A minibinder against a BON domain protein from Rosistilla

A phenylalanine sat on a helix of the target, a BON domain protein from Rosistilla, with a tyrosine beside it and a histidine-bearing loop nearby. A 66-residue minibinder was modelled with two helices against this site. All structures and binding effects described here were computed, and none was measured.

Target sequence: MITETFATQIDNEPLQIRVDSVIRQHPHLRGMGIRPHAEGQNVVLSGTVRSYFIKQMAQEAVRSVPGADRVDNQIEVHW

Starting binder: NPISGIKDEEDKEFLEYFYKAAQRLAKDGKKKEVEILFRDGMKFFSKNPEARKAVAEMYEEVMKLL

Predicted complex (target, then binder):
Amino acid sequence: MITETFATQIDNEPLQIRVDSVIRQHPHLRGMGIRPHAEGQNVVLSGTVRSYFIKQMAQEAVRSVPGADRVDNQIEVHW
Amino acid sequence: NPISGIKDEEDKEFLEYFYKAAQRLAKDGKKKEVEILFRDGMKFFSKNPEARKAVAEMYEEVMKLL
Repeated sequence: MITETFATQIDNEPLQIRVDSVIRQHPHLRGMGIRPHAEGQNVVLSGTVRSYFIKQMAQEAVRSVPGADRVDNQIEVHW
Repeated sequence: NPISGIKDEEDKEFLEYFYKAAQRLAKDGKKKEVEILFRDGMKFFSKNPEARKAVAEMYEEVMKLL
């Protein structure tokens, strides 16, 4: 059935691509060196930022992505 | 809703992430982390009076969760 195939294609966008897009679309997060890495339904955030605020904002942005069930925030904060 | 008066869509979306982060930390009992988040958030929005007002209102609401 076309509806099932179409829905599957829409839902098949890799989680990695979706979390990368969220970070890039956000003007306050892009260019900060934040690197999301998806493994199954888990996302690991790495990189170095200069405030706890940015670290937490990256986490919430990724949590907004459907299919990101767990977010492991390994971003380092260096003032 | 502290964010409802914010007109800049990028600021509004970012403040929504901020509020969710703050609420989650508060519900987990992480008071020190909440304070750090609000200190840094207030500095981040320091040149945006409407955002600063929203952050202050969020602080009062979030502290009720602790």

Each variant carried one mutation in the binder and was compared with the incumbent, the best design so far, which was initially the starting binder.

The variant with aspartate 40 to arginine was predicted to bind far more loosely than the incumbent. Asp40, on the second helix, had hydrogen-bonded to the backbone of target Tyr52 and rested against target Phe53. No reliable pose emerged with arginine, whose long, positive side chain presumably could not replace a short hydrogen-bond acceptor.

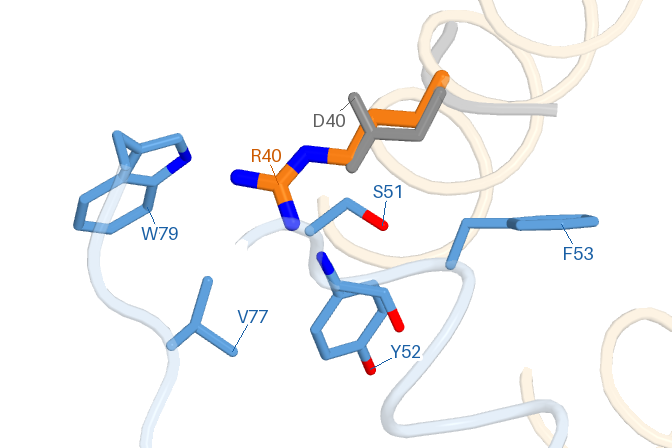
Aspartate 40 to arginine, overlaid on the earlier pose near target Tyr52, Phe53 and Trp79, with the old side chain gray, the new one orange and target residues blue. These views use one predicted model apiece and draw its polar contacts as dashes; the discussion ignores those that don't recur across predictions.

Changing arginine 24 to leucine made predicted binding weaker. On the first helix, Arg24 had formed a salt bridge with target Glu60, despite lying against the like-charged target Arg63. Leucine could not supply that charge pairing, and the complex had no dependable pose.

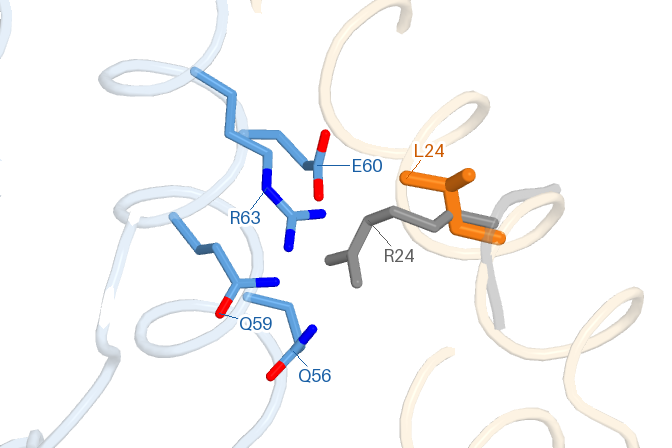
Arginine 24 to leucine, with target Glu60 and Arg63.

The complex bearing glycine 41 to tyrosine was computed to be much looser. Gly41, on the second helix, only grazed target Phe53. Such a spot can look like a cavity to fill, but the binder could not be placed with confidence, suggesting that there was no room for a ring.

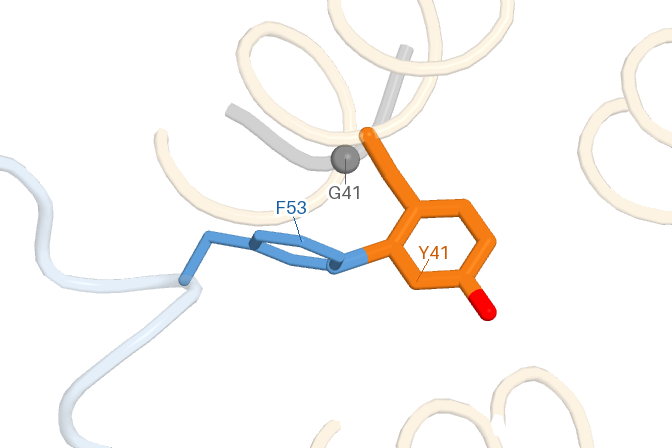
Glycine 41 to tyrosine, with target Phe53.

Mutating glycine 41 to methionine gave a large loss in predicted affinity, again without a trustworthy pose. Methionine is flexible and often suits aromatic neighbours, so the difficulty beside target Phe53 was probably bulk itself.

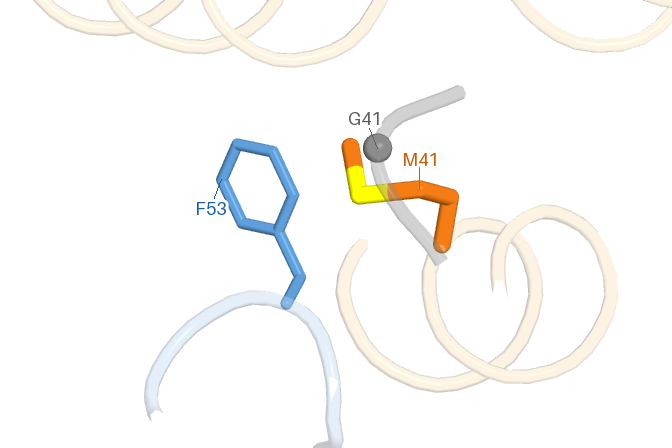
Glycine 41 to methionine, with target Phe53.

The glutamate 33 to arginine variant was predicted to bind worse. Both side chains lay against target Tyr52 from the second helix, so the contacts did not explain the loss. The added length or positive charge may have been unwelcome.

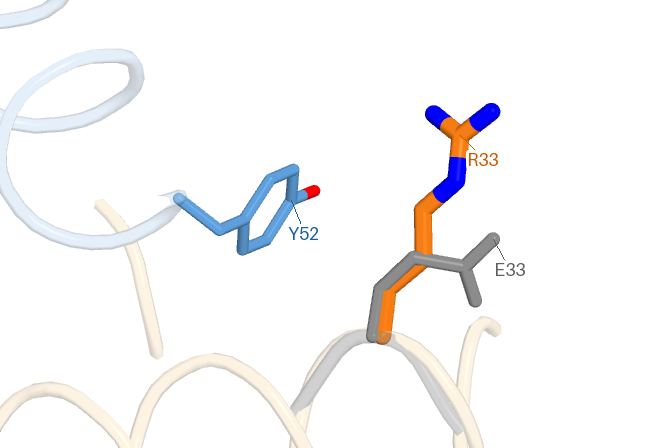
Glutamate 33 to arginine, with target Tyr52.

Carrying arginine 24 to phenylalanine, the binder was expected to attach less firmly. The ring still touched target Arg63, but the salt bridge to target Glu60 was gone. Together with the leucine result, this suggested that the bridge outweighed any repulsion between the arginines.

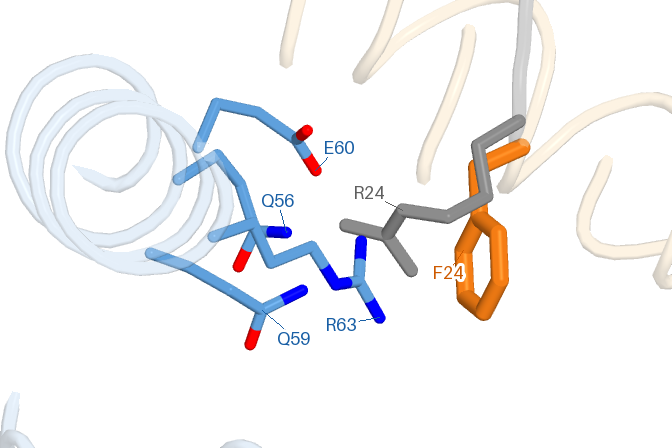
Arginine 24 to phenylalanine, with target Glu60 and Arg63.

The variant with phenylalanine 14 to isoleucine was predicted to bind far more tightly, and it became the incumbent. From the first helix, Phe14 had reached target His26, His28, Leu29, Phe53 and Met57, whereas isoleucine kept only His28 and Phe53. Elsewhere, binder Tyr17 gained target Met57, binder Lys20 met target Glu60, and binder Asp40 hydrogen-bonded to target Trp79. Binder Phe18 lost Met57, and Asp40 left Phe53. The smaller hydrophobic side chain may have let both helices settle more favorably, even though it touched less of the target itself.

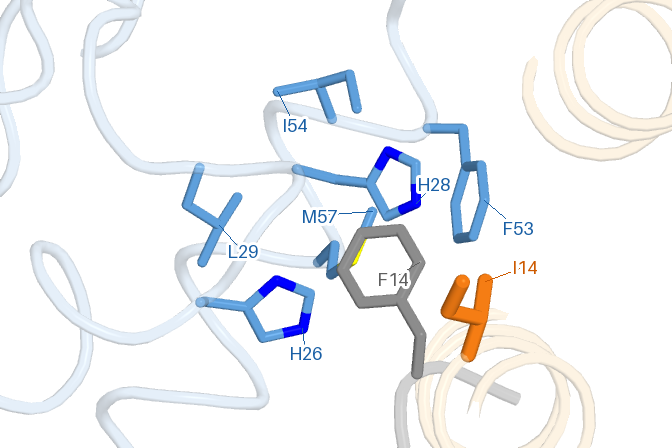
Phenylalanine 14 to isoleucine, with target His26, His28, Leu29, Phe53 and Met57.

Changing phenylalanine 18 to leucine made predicted binding stronger, and this variant, which retained Ile14, became the incumbent. Leucine packed against target Phe53 as the ring had, while binder Ala21 shifted from target Glu60 to Gln56. A more compact side chain perhaps fitted the first helix better around Phe53.

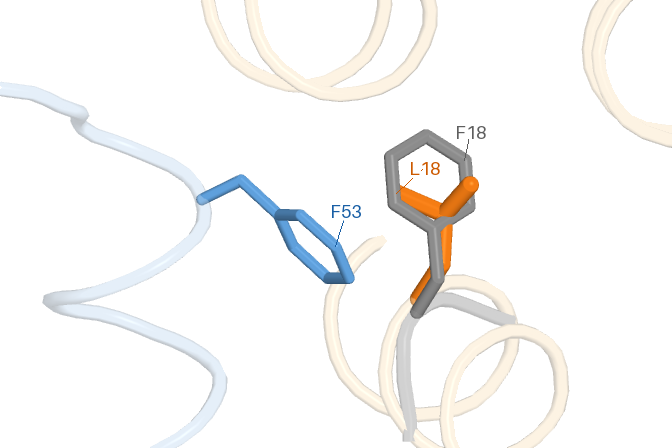
Phenylalanine 18 to leucine, with target Phe53.

The complex bearing glutamate 10 to alanine was computed to be about as tight as the incumbent's, so the mutation was not kept. Glu10, on the first helix, had by now formed a hydrogen bond to target His28. Alanine made no lasting contact, while binder Ile14 picked up target Met57. Either the bond contributed little or the new packing offset its loss.

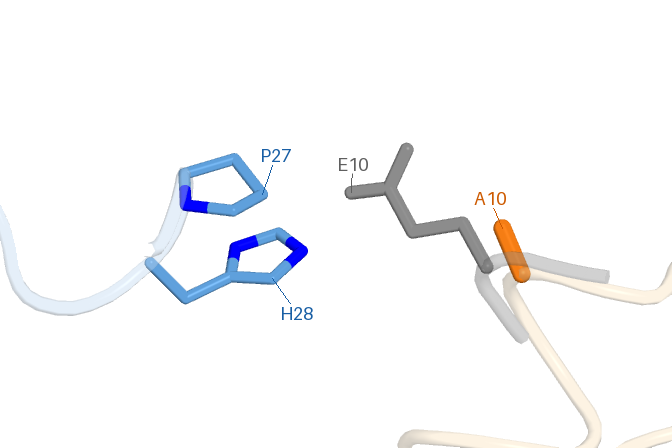
Glutamate 10 to alanine, with target Pro27 and His28.

Mutating glutamate 33 to glutamine left predicted affinity about level, and the incumbent stayed. Glutamine preserved the contact with target Tyr52, although binder Ala21 lost target Gln56. Since the two side chains are similar in shape, the negative charge appeared dispensable.

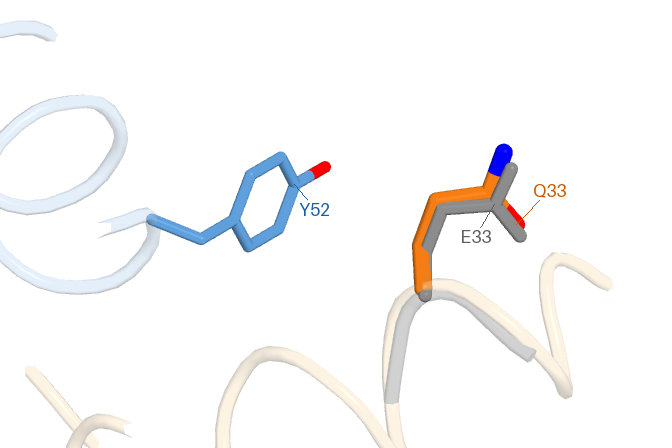
Glutamate 33 to glutamine, with target Tyr52.

The glycine 41 to arginine variant was predicted to bind far worse, and it yielded no convincing pose. Aromatic, hydrophobic and charged replacements had all fared alike, which suggested that glycine let the second helix lie close over target Phe53.

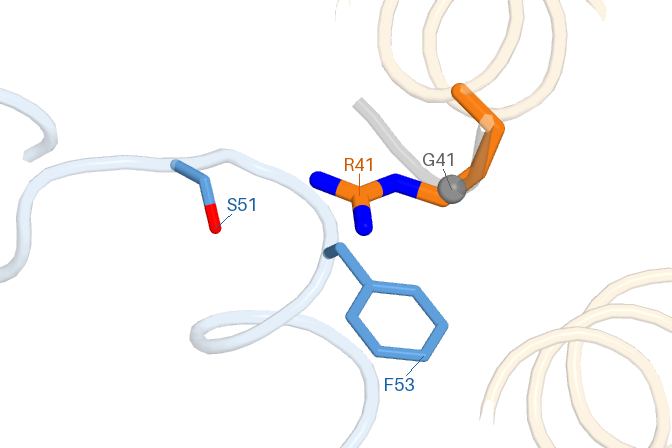
Glycine 41 to arginine, with target Ser51 and Phe53.

Carrying phenylalanine 44 to glycine, the binder was expected to attach much less firmly. In the incumbent, Phe44 extended from the second helix to target His28, Phe53, Ile54 and Met57. Without it the pose was uncertain. Glycine presumably left this largely hydrophobic patch uncovered, and it may also have destabilized the helix.

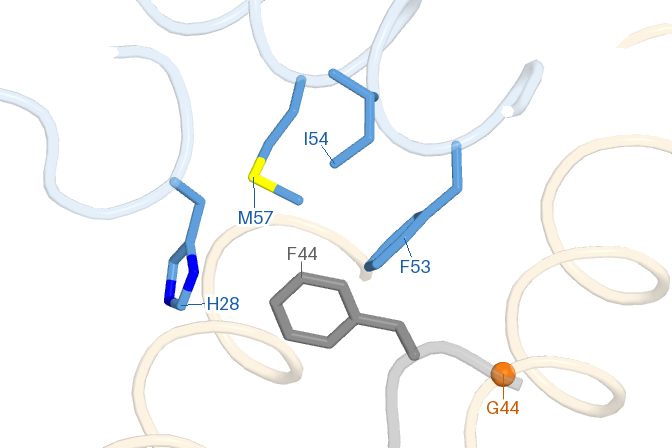
Phenylalanine 44 to glycine, with target His28, Phe53, Ile54 and Met57.

The variant with tyrosine 17 to histidine was predicted to bind more loosely. Tyr17, on the first helix, had spanned target His26, Met57, Glu60 and Ala61, but histidine reached only Glu60 and Ala61. Binder Ala21 and Asp40 regained target Glu60 and Phe53, respectively, which apparently did not compensate for the shorter reach.

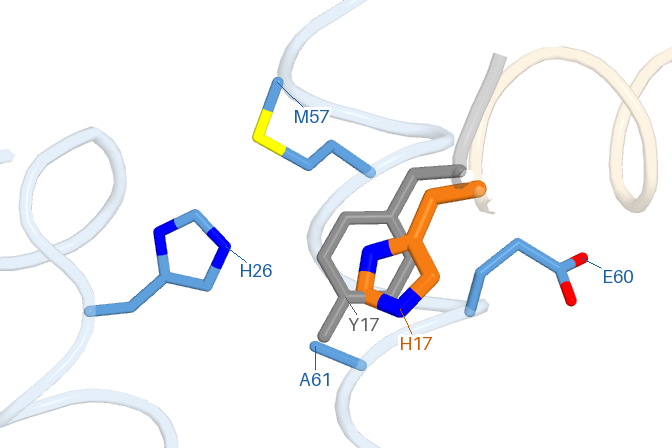
Tyrosine 17 to histidine, with target His26, Met57, Glu60 and Ala61.

Changing leucine 37 to asparagine made predicted binding weaker. From the second helix, Leu37 had nestled among target Tyr52, Phe53 and Gln56. Asparagine retained only Tyr52, although binder Ile14 gained target Met57. A small polar amide was probably a poor substitute for leucine against these aromatic rings.

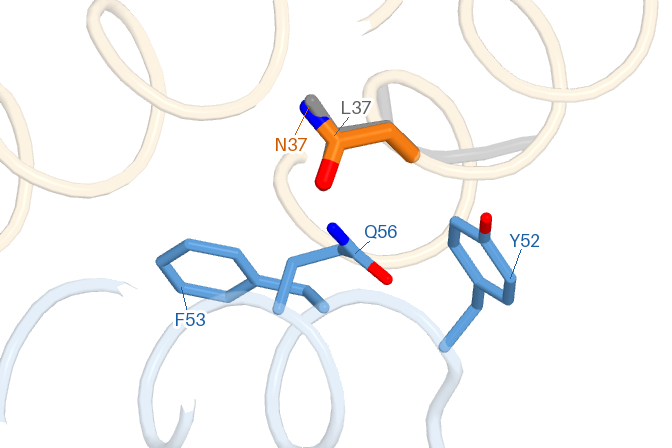
Leucine 37 to asparagine, with target Tyr52, Phe53 and Gln56.

The complex bearing tyrosine 17 to phenylalanine was computed to be far looser. Removing just the hydroxyl cost the contacts with target His26, Met57 and Ala61, leaving Glu60. Binder Ala21 moved from target Gln56 to Glu60, while binder Glu10 and Asp40 packed against target His28 and Phe53, respectively. Tyrosine's length and polar tip may both have mattered, which would fit the milder loss with polar histidine, but no hydrogen bond to the target was identified for the hydroxyl.

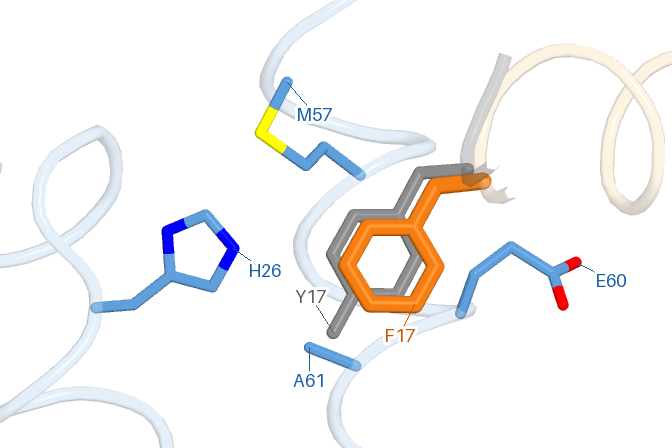
Tyrosine 17 to phenylalanine, with target His26, Met57, Glu60 and Ala61.

Mutating glutamate 10 to phenylalanine gave a large loss in predicted affinity. The hydrogen bond to target His28 gave way to packing against target His26 and Pro27. Binder Glu13 gained a hydrogen bond to His26, and binder Ile14 and Leu18 reached target Met57. However, binder Ala21 lost target Gln56, and binder Ile36 and Asp40 both lost target Trp79. Because alanine had been tolerated, the likelier cause was the bulky ring shifting the binder, rather than the missing His28 bond.

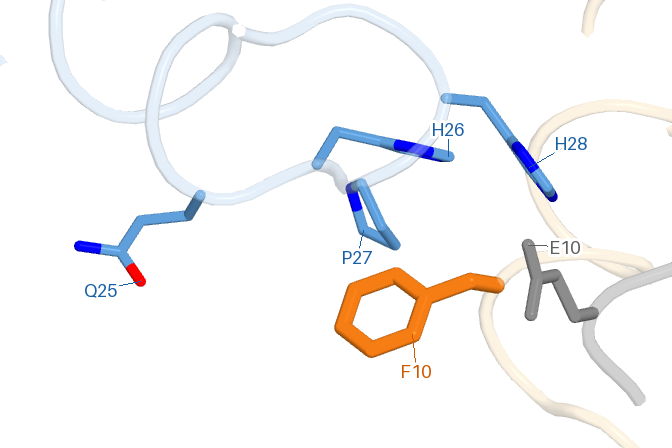
Glutamate 10 to phenylalanine, with target His26, Pro27 and His28.

The isoleucine 36 to valine variant was predicted to bind about as well as the incumbent and was not carried forward. Both residues touched target Tyr52 and Trp79 from the second helix, so isoleucine's extra carbon seemed to add little.

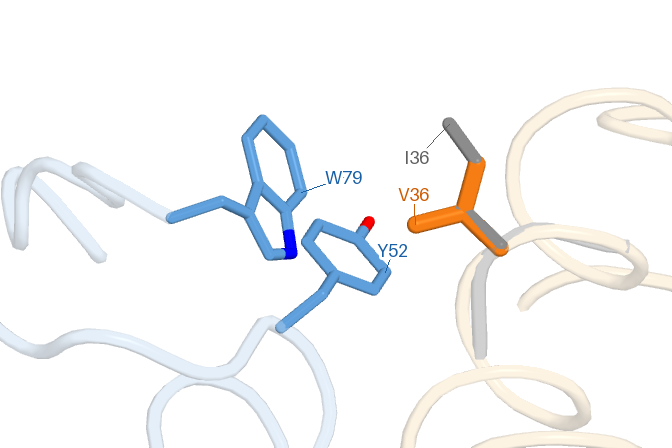
Isoleucine 36 to valine, with target Tyr52 and Trp79.

The best design overall combined phenylalanine 14 to isoleucine with phenylalanine 18 to leucine. It was predicted to bind far better than the starting binder, and its interface was modelled with confidence.

Final binder: NPISGIKDEEDKEILEYLYKAAQRLAKDGKKKEVEILFRDGMKFFSKNPEARKAVAEMYEEVMKLL

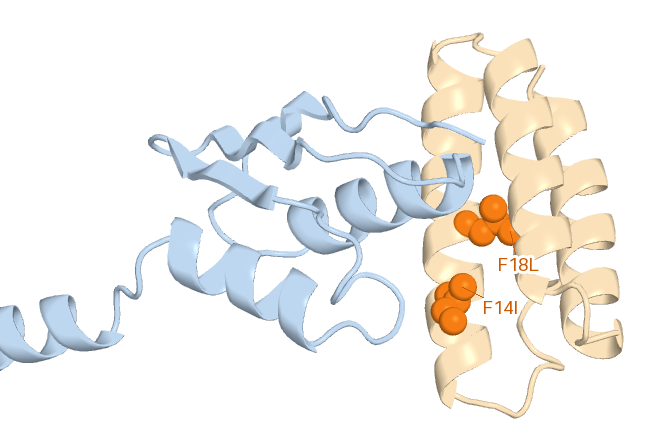
The final complex, with the target pale blue, the binder pale orange, and the mutated side chains Ile14 and Leu18 as orange spheres.

The predictions favored a close hydrophobic fit around target Phe53. On the binder, that meant isoleucine at 14 and leucine at 18 in place of aromatic rings, leucine at 37, phenylalanine at 44, and glycine at 41. Around this core they favored tyrosine at 17 across target His26, Met57, Glu60 and Ala61, arginine at 24 to pair with target Glu60, and aspartate at 40 to hydrogen-bond with target Trp79 and the backbone of target Tyr52.

The edges were more forgiving, with binder position 10 accepting alanine, 33 glutamine and 36 valine. The predictions argued against bulk at 41, phenylalanine at 10, arginine at 33 or 40, hydrophobic replacements at 24, histidine or phenylalanine at 17, and giving up the hydrophobic side chain at 37 or 44.